The target is the Tetracyclin repressor-like C-terminal domain-containing protein from Actinomycetes.

Target sequence: MTFPEVSTELRQSLERHRFSLRPQPDARPGEEIVGVVLEDGGETFHAGRVDHHLGLWSAFAVVRNTGLFRLDEMGRHESFEDAVLDVLMSFTYVE

Starting minibinder: MNAEEVLKELKKAAKSKGPSVKRAKKLLKLVKKSGEESAQSKVIIFMDYAGVKSPEIAEKVESLSKEELIKVLEELIEFIKSN

Predicted complex (target, then binder):
Amino acid sequence: MTFPEVSTELRQSLERHRFSLRPQPDARPGEEIVGVVLEDGGETFHAGRVDHHLGLWSAFAVVRNTGLFRLDEMGRHESFEDAVLDVLMSFTYVE
Amino acid sequence: MNAEEVLKELKKAAKSKGPSVKRAKKLLKLVKKSGEESAQSKVIIFMDYAGVKSPEIAEKVESLSKEELIKVLEELIEFIKSN
Repeated sequence: MTFPEVSTELRQSLERHRFSLRPQPDARPGEEIVGVVLEDGGETFHAGRVDHHLGLWSAFAVVRNTGLFRLDEMGRHESFEDAVLDVLMSFTYVE
Repeated sequence: MNAEEVLKELKKAAKSKGPSVKRAKKLLKLVKKSGEESAQSKVIIFMDYAGVKSPEIAEKVESLSKEELIKVLEELIEFIKSN
């Protein structure tokens, strides 16, 4: 599975902040799912994902407060990069 | 003041290839919902993507309160809508 090409600006921002994009190959027909992961201390942690369905990218981010996290839908975007940026800005990592 | 300098750089970025009003409004919403300590990191990520990558500016963002960041973003949004 492939995902949309990312701009140099997004690629550099992802790398600077230690995020990476990981396609999810087992998505249902007509869906594309790209995981947004954080590298921390040699471990990979999910920061969120973007799901493509019917021409829209839904952004989901892990939101963490003290002792609690959950995966919340942050918004829907026509642009893959806008959805990924939404995840990056929405994600909270308290540790 | 640091807030004025941050806003100045964001306005410069917005005039070239910088943030859209949609992205700026989303950031404002997220900053308003965030805790005091996490607002700065959201703005730094936004600025980096907008092409404002200076460590000096990032330090100035770190020095701003949540309330100051909200005001900066509100002014940025008005600037983008007017230009």

All structures and effects on binding described here were computed rather than measured.

The first variant carried the binder swap L30G, in helix 2, and was predicted to bind better than the starting design. The start had no reliable placement on the target, whereas the variant settled into one, with G30 just grazing the target's M89. Removing the leucine may have let the helix approach more closely, though so faint a contact cannot establish the cause. The swap was kept.

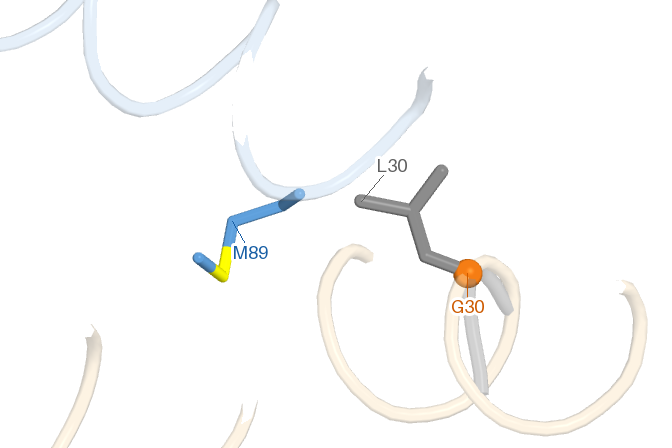
L30G beside the target's M89, with the old binder laid onto the new pose, the old side chain in gray, the new residue in orange and the target in blue. Each close-up shows one of several predicted models, with close polar atoms joined by dashes; a bond that most other predictions lack is treated as absent in the text.

K42M, in helix 3, made predicted binding far worse. The binder's K42 had rested against the target's M89 and hydrogen-bonded to the backbone of its F91; with methionine, no dependable pose emerged. Methionine is similarly long and flexible but has no ammonium group, which suggests that lysine's polar tip mattered.

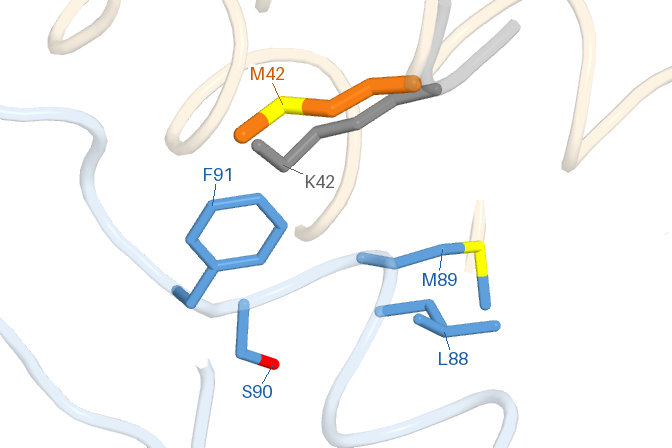
K42M with the target's L88, M89, S90 and F91.

With K42Y, the binder was predicted to bind worse than the best design so far. Lysine's contacts with the target's M89 and F91 again gave way to an uncertain placement. Tyrosine can donate a hydrogen bond, but its rigid ring probably could not deliver the donor to the same spot.

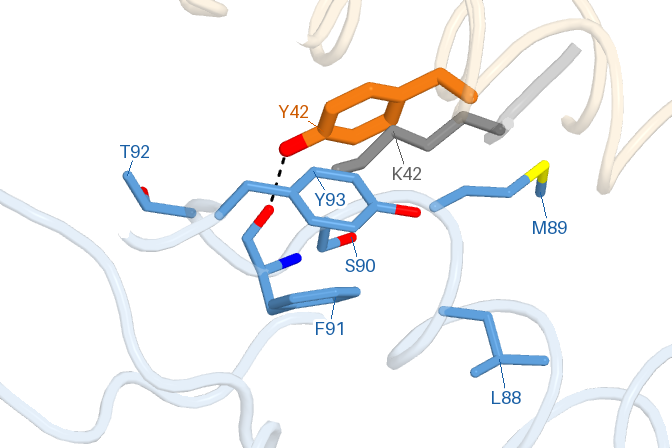
K42Y alongside the target's L88 through Y93.

The next variant combined R23F in helix 2 with S38T, K42I and I44L in helix 3, and was predicted to bind far worse. The binder's R23 had formed a salt bridge with the target's D82, while S38 and I44 had touched the target's Y93 and H17, respectively. The variant could not be placed with confidence. Losing K42 was a plausible cause, but the simultaneous swaps prevented assigning blame.

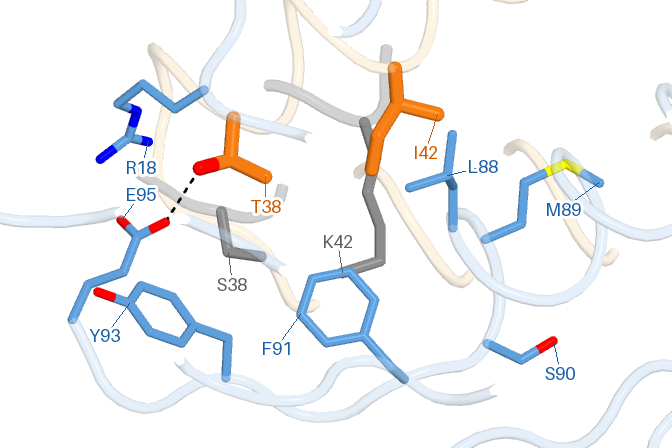
K42I and S38T near the target's M89, F91, Y93 and E95.

On its own, S38T improved predicted binding. Serine had touched only the target's Y93; threonine also packed against its F91 and hydrogen-bonded to its E95 through both side chain and backbone. Threonine retains a hydroxyl and adds a methyl group, which seems to suit this partly aromatic, partly polar stretch. Nearby, the binder's G35 and S41 gained hydrogen bonds to the target's Y93 and H17, although the binder's E37 came close to the like-charged E95. S38T joined L30G in the best design so far.

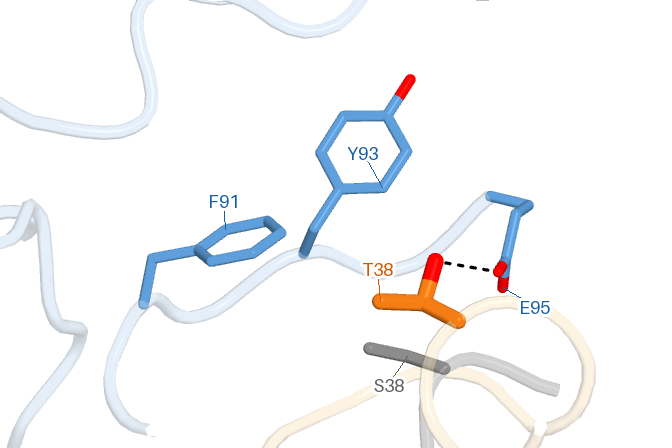
S38T with the target's F91, Y93 and E95.

A variant bearing L27A, K33R, I44L and I45P was predicted to bind much worse. In helix 2, alanine retained little of L27's packing against the target's M89, and R33 met the target's V63 and S90 instead of T92. In helix 3, L44 still touched the target's H17, but P45 lost isoleucine's contact with its F19. The binder shifted, giving up several recently gained hydrogen bonds. Proline, which lacks a backbone NH, may have disturbed the helix, though its effect was not isolated.

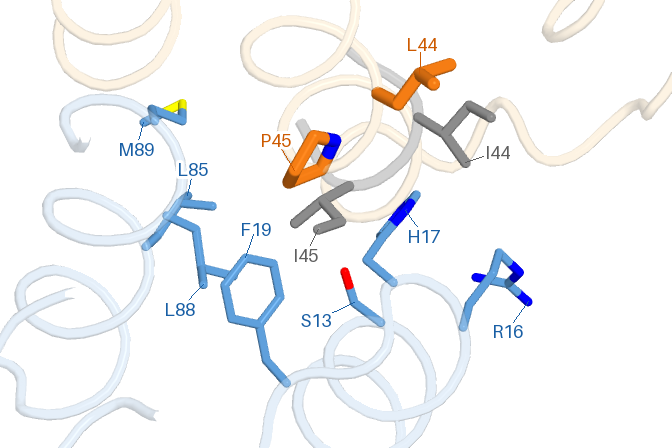
I45P and I44L near the target's H17, F19 and L88.

Predicted binding was far worse with K42N. In the best design so far, the binder's K42 lay against the target's M89 and F91 and hydrogen-bonded to their backbones. Asparagine left the binder without a convincing pose. Although it can donate hydrogen bonds, it is uncharged and was probably too short to reach those carbonyls.

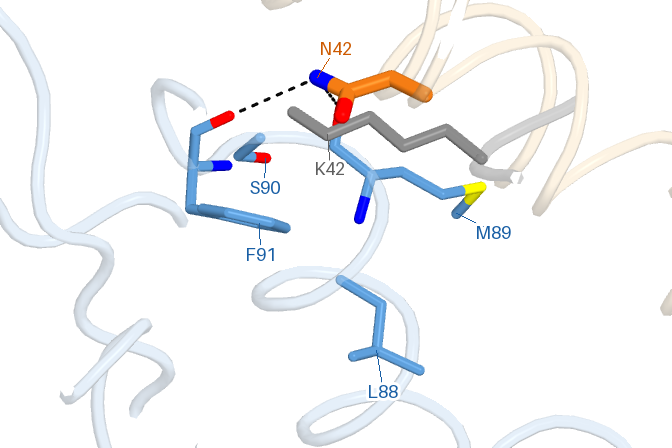
K42N beside the target's L88 through F91.

F46R, in helix 3, also gave a variant predicted to bind far worse. Both side chains packed against the target's M89, and the binder's D48 even gained packing with the target's S13, so the contacts do not explain the drop. One possibility is the cost of putting a charged group against a nonpolar surface.

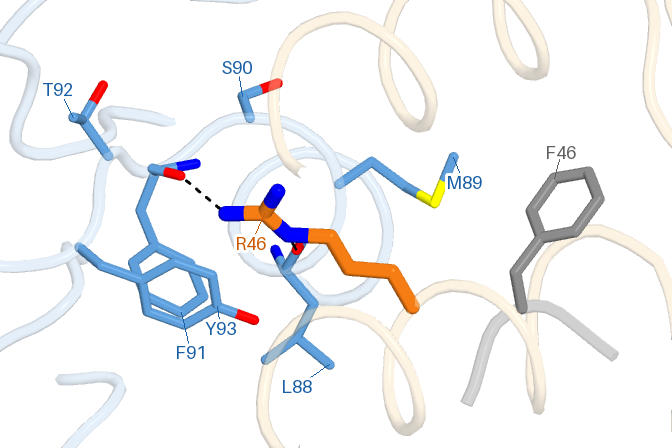
F46R with the target's M89 and neighbouring residues.

Together, K26F, S41N, K42Y and D48S were predicted to make binding much worse. The binder's K26, in helix 2, had made a salt bridge to the target's D86 and a hydrogen bond to its M74 backbone. In helix 3, D48 had paired with the target's R16, and S41 had hydrogen-bonded to its H17. No trustworthy pose remained, perhaps because so many polar partners, K42 among them, were replaced at once.

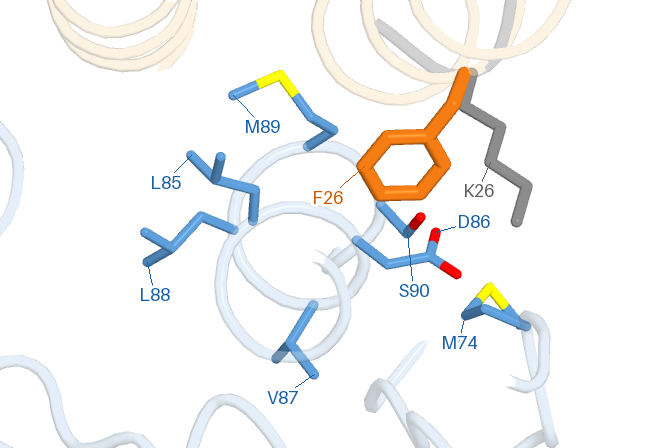
K26F near the target's M74 and D86, with the variant laid onto the earlier design's pose.

The swap K42R led to far worse predicted binding. Lysine's hydrogen bonds to the target's M89 and F91 backbone were replaced by no settled arrangement at all. Positive charge alone was evidently insufficient: the site may fit a compact ammonium group but not arginine's broad, flat guanidinium.

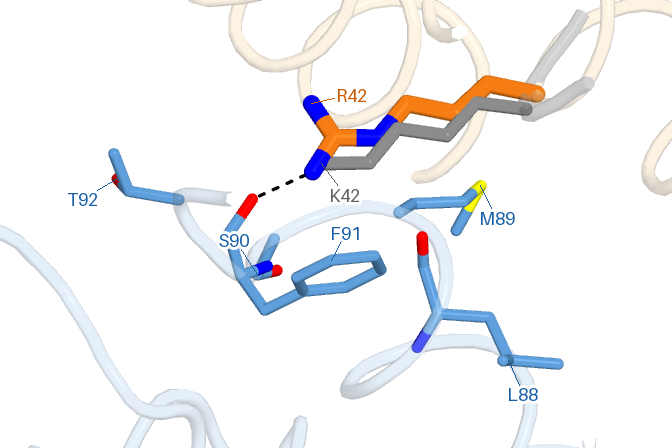
K42R alongside the target's L88 through T92.

The variant with R23K, E37K, V43I and I45F was predicted to bind better. Where the binder's I45 had touched the target's H17 and F19, phenylalanine also reached its L10, S13, L14 and L88, apparently filling a largely hydrophobic hollow. The binder's K23 preserved the salt bridge to the target's D82 and added packing against its M89. Neither K37 nor I43 made lasting contact, but E37K removed a negative charge from beside the target's E95.

Elsewhere, the binder's K17 paired with the target's E9 and K42 reached the target's L88 backbone, while hydrogen bonds from the binder's G35, T38 and S41 disappeared. The aromatic ring is an attractive explanation, but no single swap can be credited. All four were carried forward.

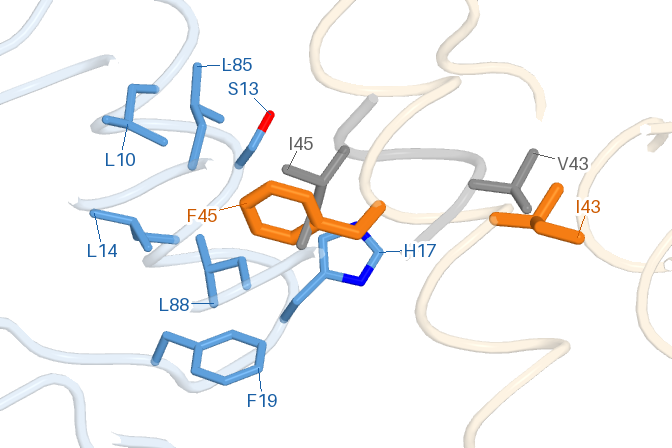
I45F and V43I with the target's L10, L14, H17, F19 and L88.

A50Y, in helix 3, brought better predicted binding and was retained. Alanine had made no consistent contact, and tyrosine only brushed the target's M89. The larger side chain might have covered the edge of the interface or steadied the binder, but the contacts leave the reason open.

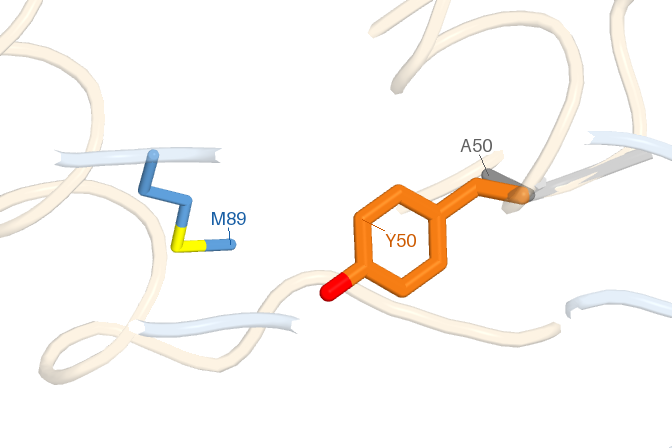
A50Y beside the target's M89.

When K23Y, F45Y, D48T and Y50M were combined, the binder was predicted to bind far worse. Its Y23 and T48 no longer formed salt bridges with the target's D82 and R16, and its M50 had no stable contact. The binder's Y45 stayed among the target's nonpolar residues and added hydrogen bonds to its S13 and H17, but the pose moved and K17 parted from the target's E9. The lost charge pairs may have outweighed the new bonds.

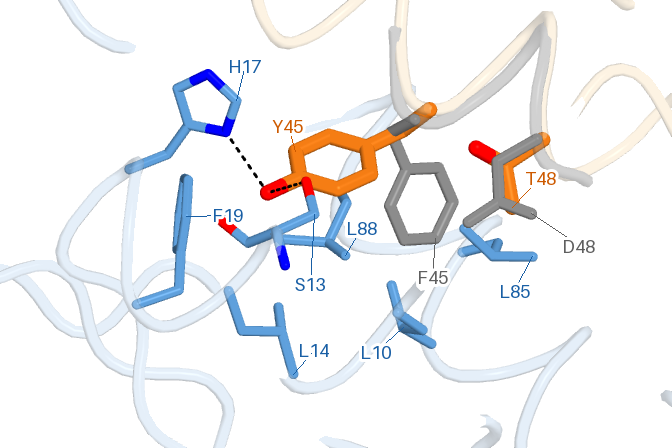
F45Y and D48T near the target's S13, H17 and L85, with the old binder laid onto the new pose.

K42V was predicted to bind much worse. Valine still packed against the target's F91, but lysine's hydrogen bonds to the backbone of the target's L88, M89 and F91 were gone, and the binder's L27 lost touch with M89. Nonpolar packing at this position apparently could not replace the polar bonds.

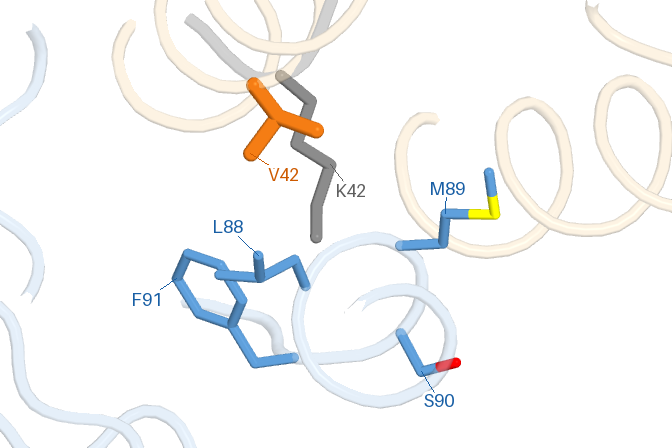
K42V with the target's L88, M89, S90 and F91.

For Y49R, in helix 3, the prediction was far worse binding. Tyrosine had lain against the target's E9, L10 and L85, hydrogen-bonding to its E81 and, through the binder's backbone, to its S13. Arginine retained the L85 contact and formed a salt bridge with the target's D82, while the binder's K23 lost that same partner and its K17 lost the target's E9. The new charge pair thus seems to have displaced an existing one while sacrificing the ring's broad packing.

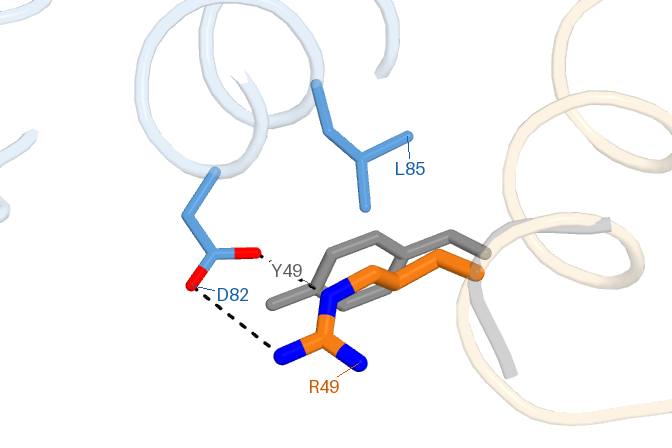
Y49R with the target's D82 and L85, with the old binder laid onto the new pose.

D48V left predicted binding about unchanged. The binder's aspartate had formed a salt bridge with the target's R16 and a hydrogen bond with its H17; valine leaned on the target's E9 and L10 instead. Other contacts were traded too, with the binder's T38 regaining the target's F91 and K17 losing its salt bridge. Gains and losses may have cancelled, and the swap was not kept.

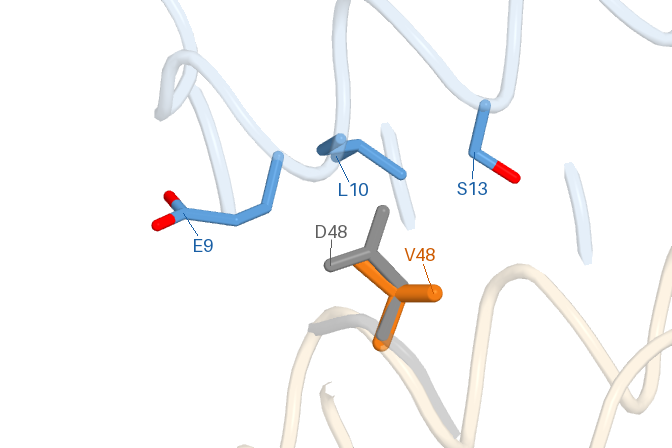
D48V near the target's E9, L10 and S13, with the old binder laid onto the new pose.

The best design overall carried R23K, L30G, E37K, S38T, V43I, I45F and A50Y. It had a confidently modelled interface and was predicted to bind far better than the start.

Final sequence: MNAEEVLKELKKAAKSKGPSVKKAKKLLKGVKKSGEKTAQSKIIFFMDYYGVKSPEIAEKVESLSKEELIKVLEELIEFIKSN

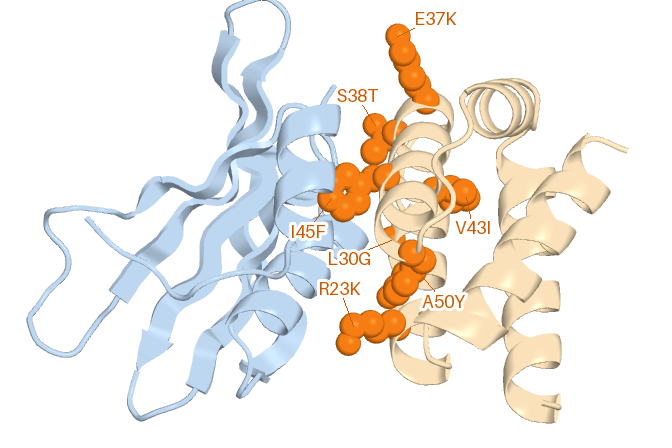
The final complex, with the target in pale blue, the binder in pale orange and the side chains that differ from the start as orange spheres.

Against this target, the predictions favor a binder whose helix 3 combines a precise polar anchor with aromatic packing. The anchor is lysine at position 42, bonded to the backbone of the target's L88, M89 and F91; every replacement tried fared worse, even arginine. The binder's F45 sits among the target's L14, H17, F19 and L88, its F46 covers the target's L85, L88 and M89, and its Y49 spans the target's E9, L10, E81 and L85.

Around this core, the modelled interface favors binder lysines at 17, 23 and 26, opposite the target's E9, D82 and D86, and leucine at 27 against the target's M89. Glycine at 30, threonine at 38 and tyrosine at 50 each improved predicted binding as single swaps, while position 48 accepted either aspartate or valine. The predictions argue against replacing K42 or putting arginine at 46 or 49 and, less certainly because those swaps came in groups, against proline within helix 3 or removing several salt bridges at once.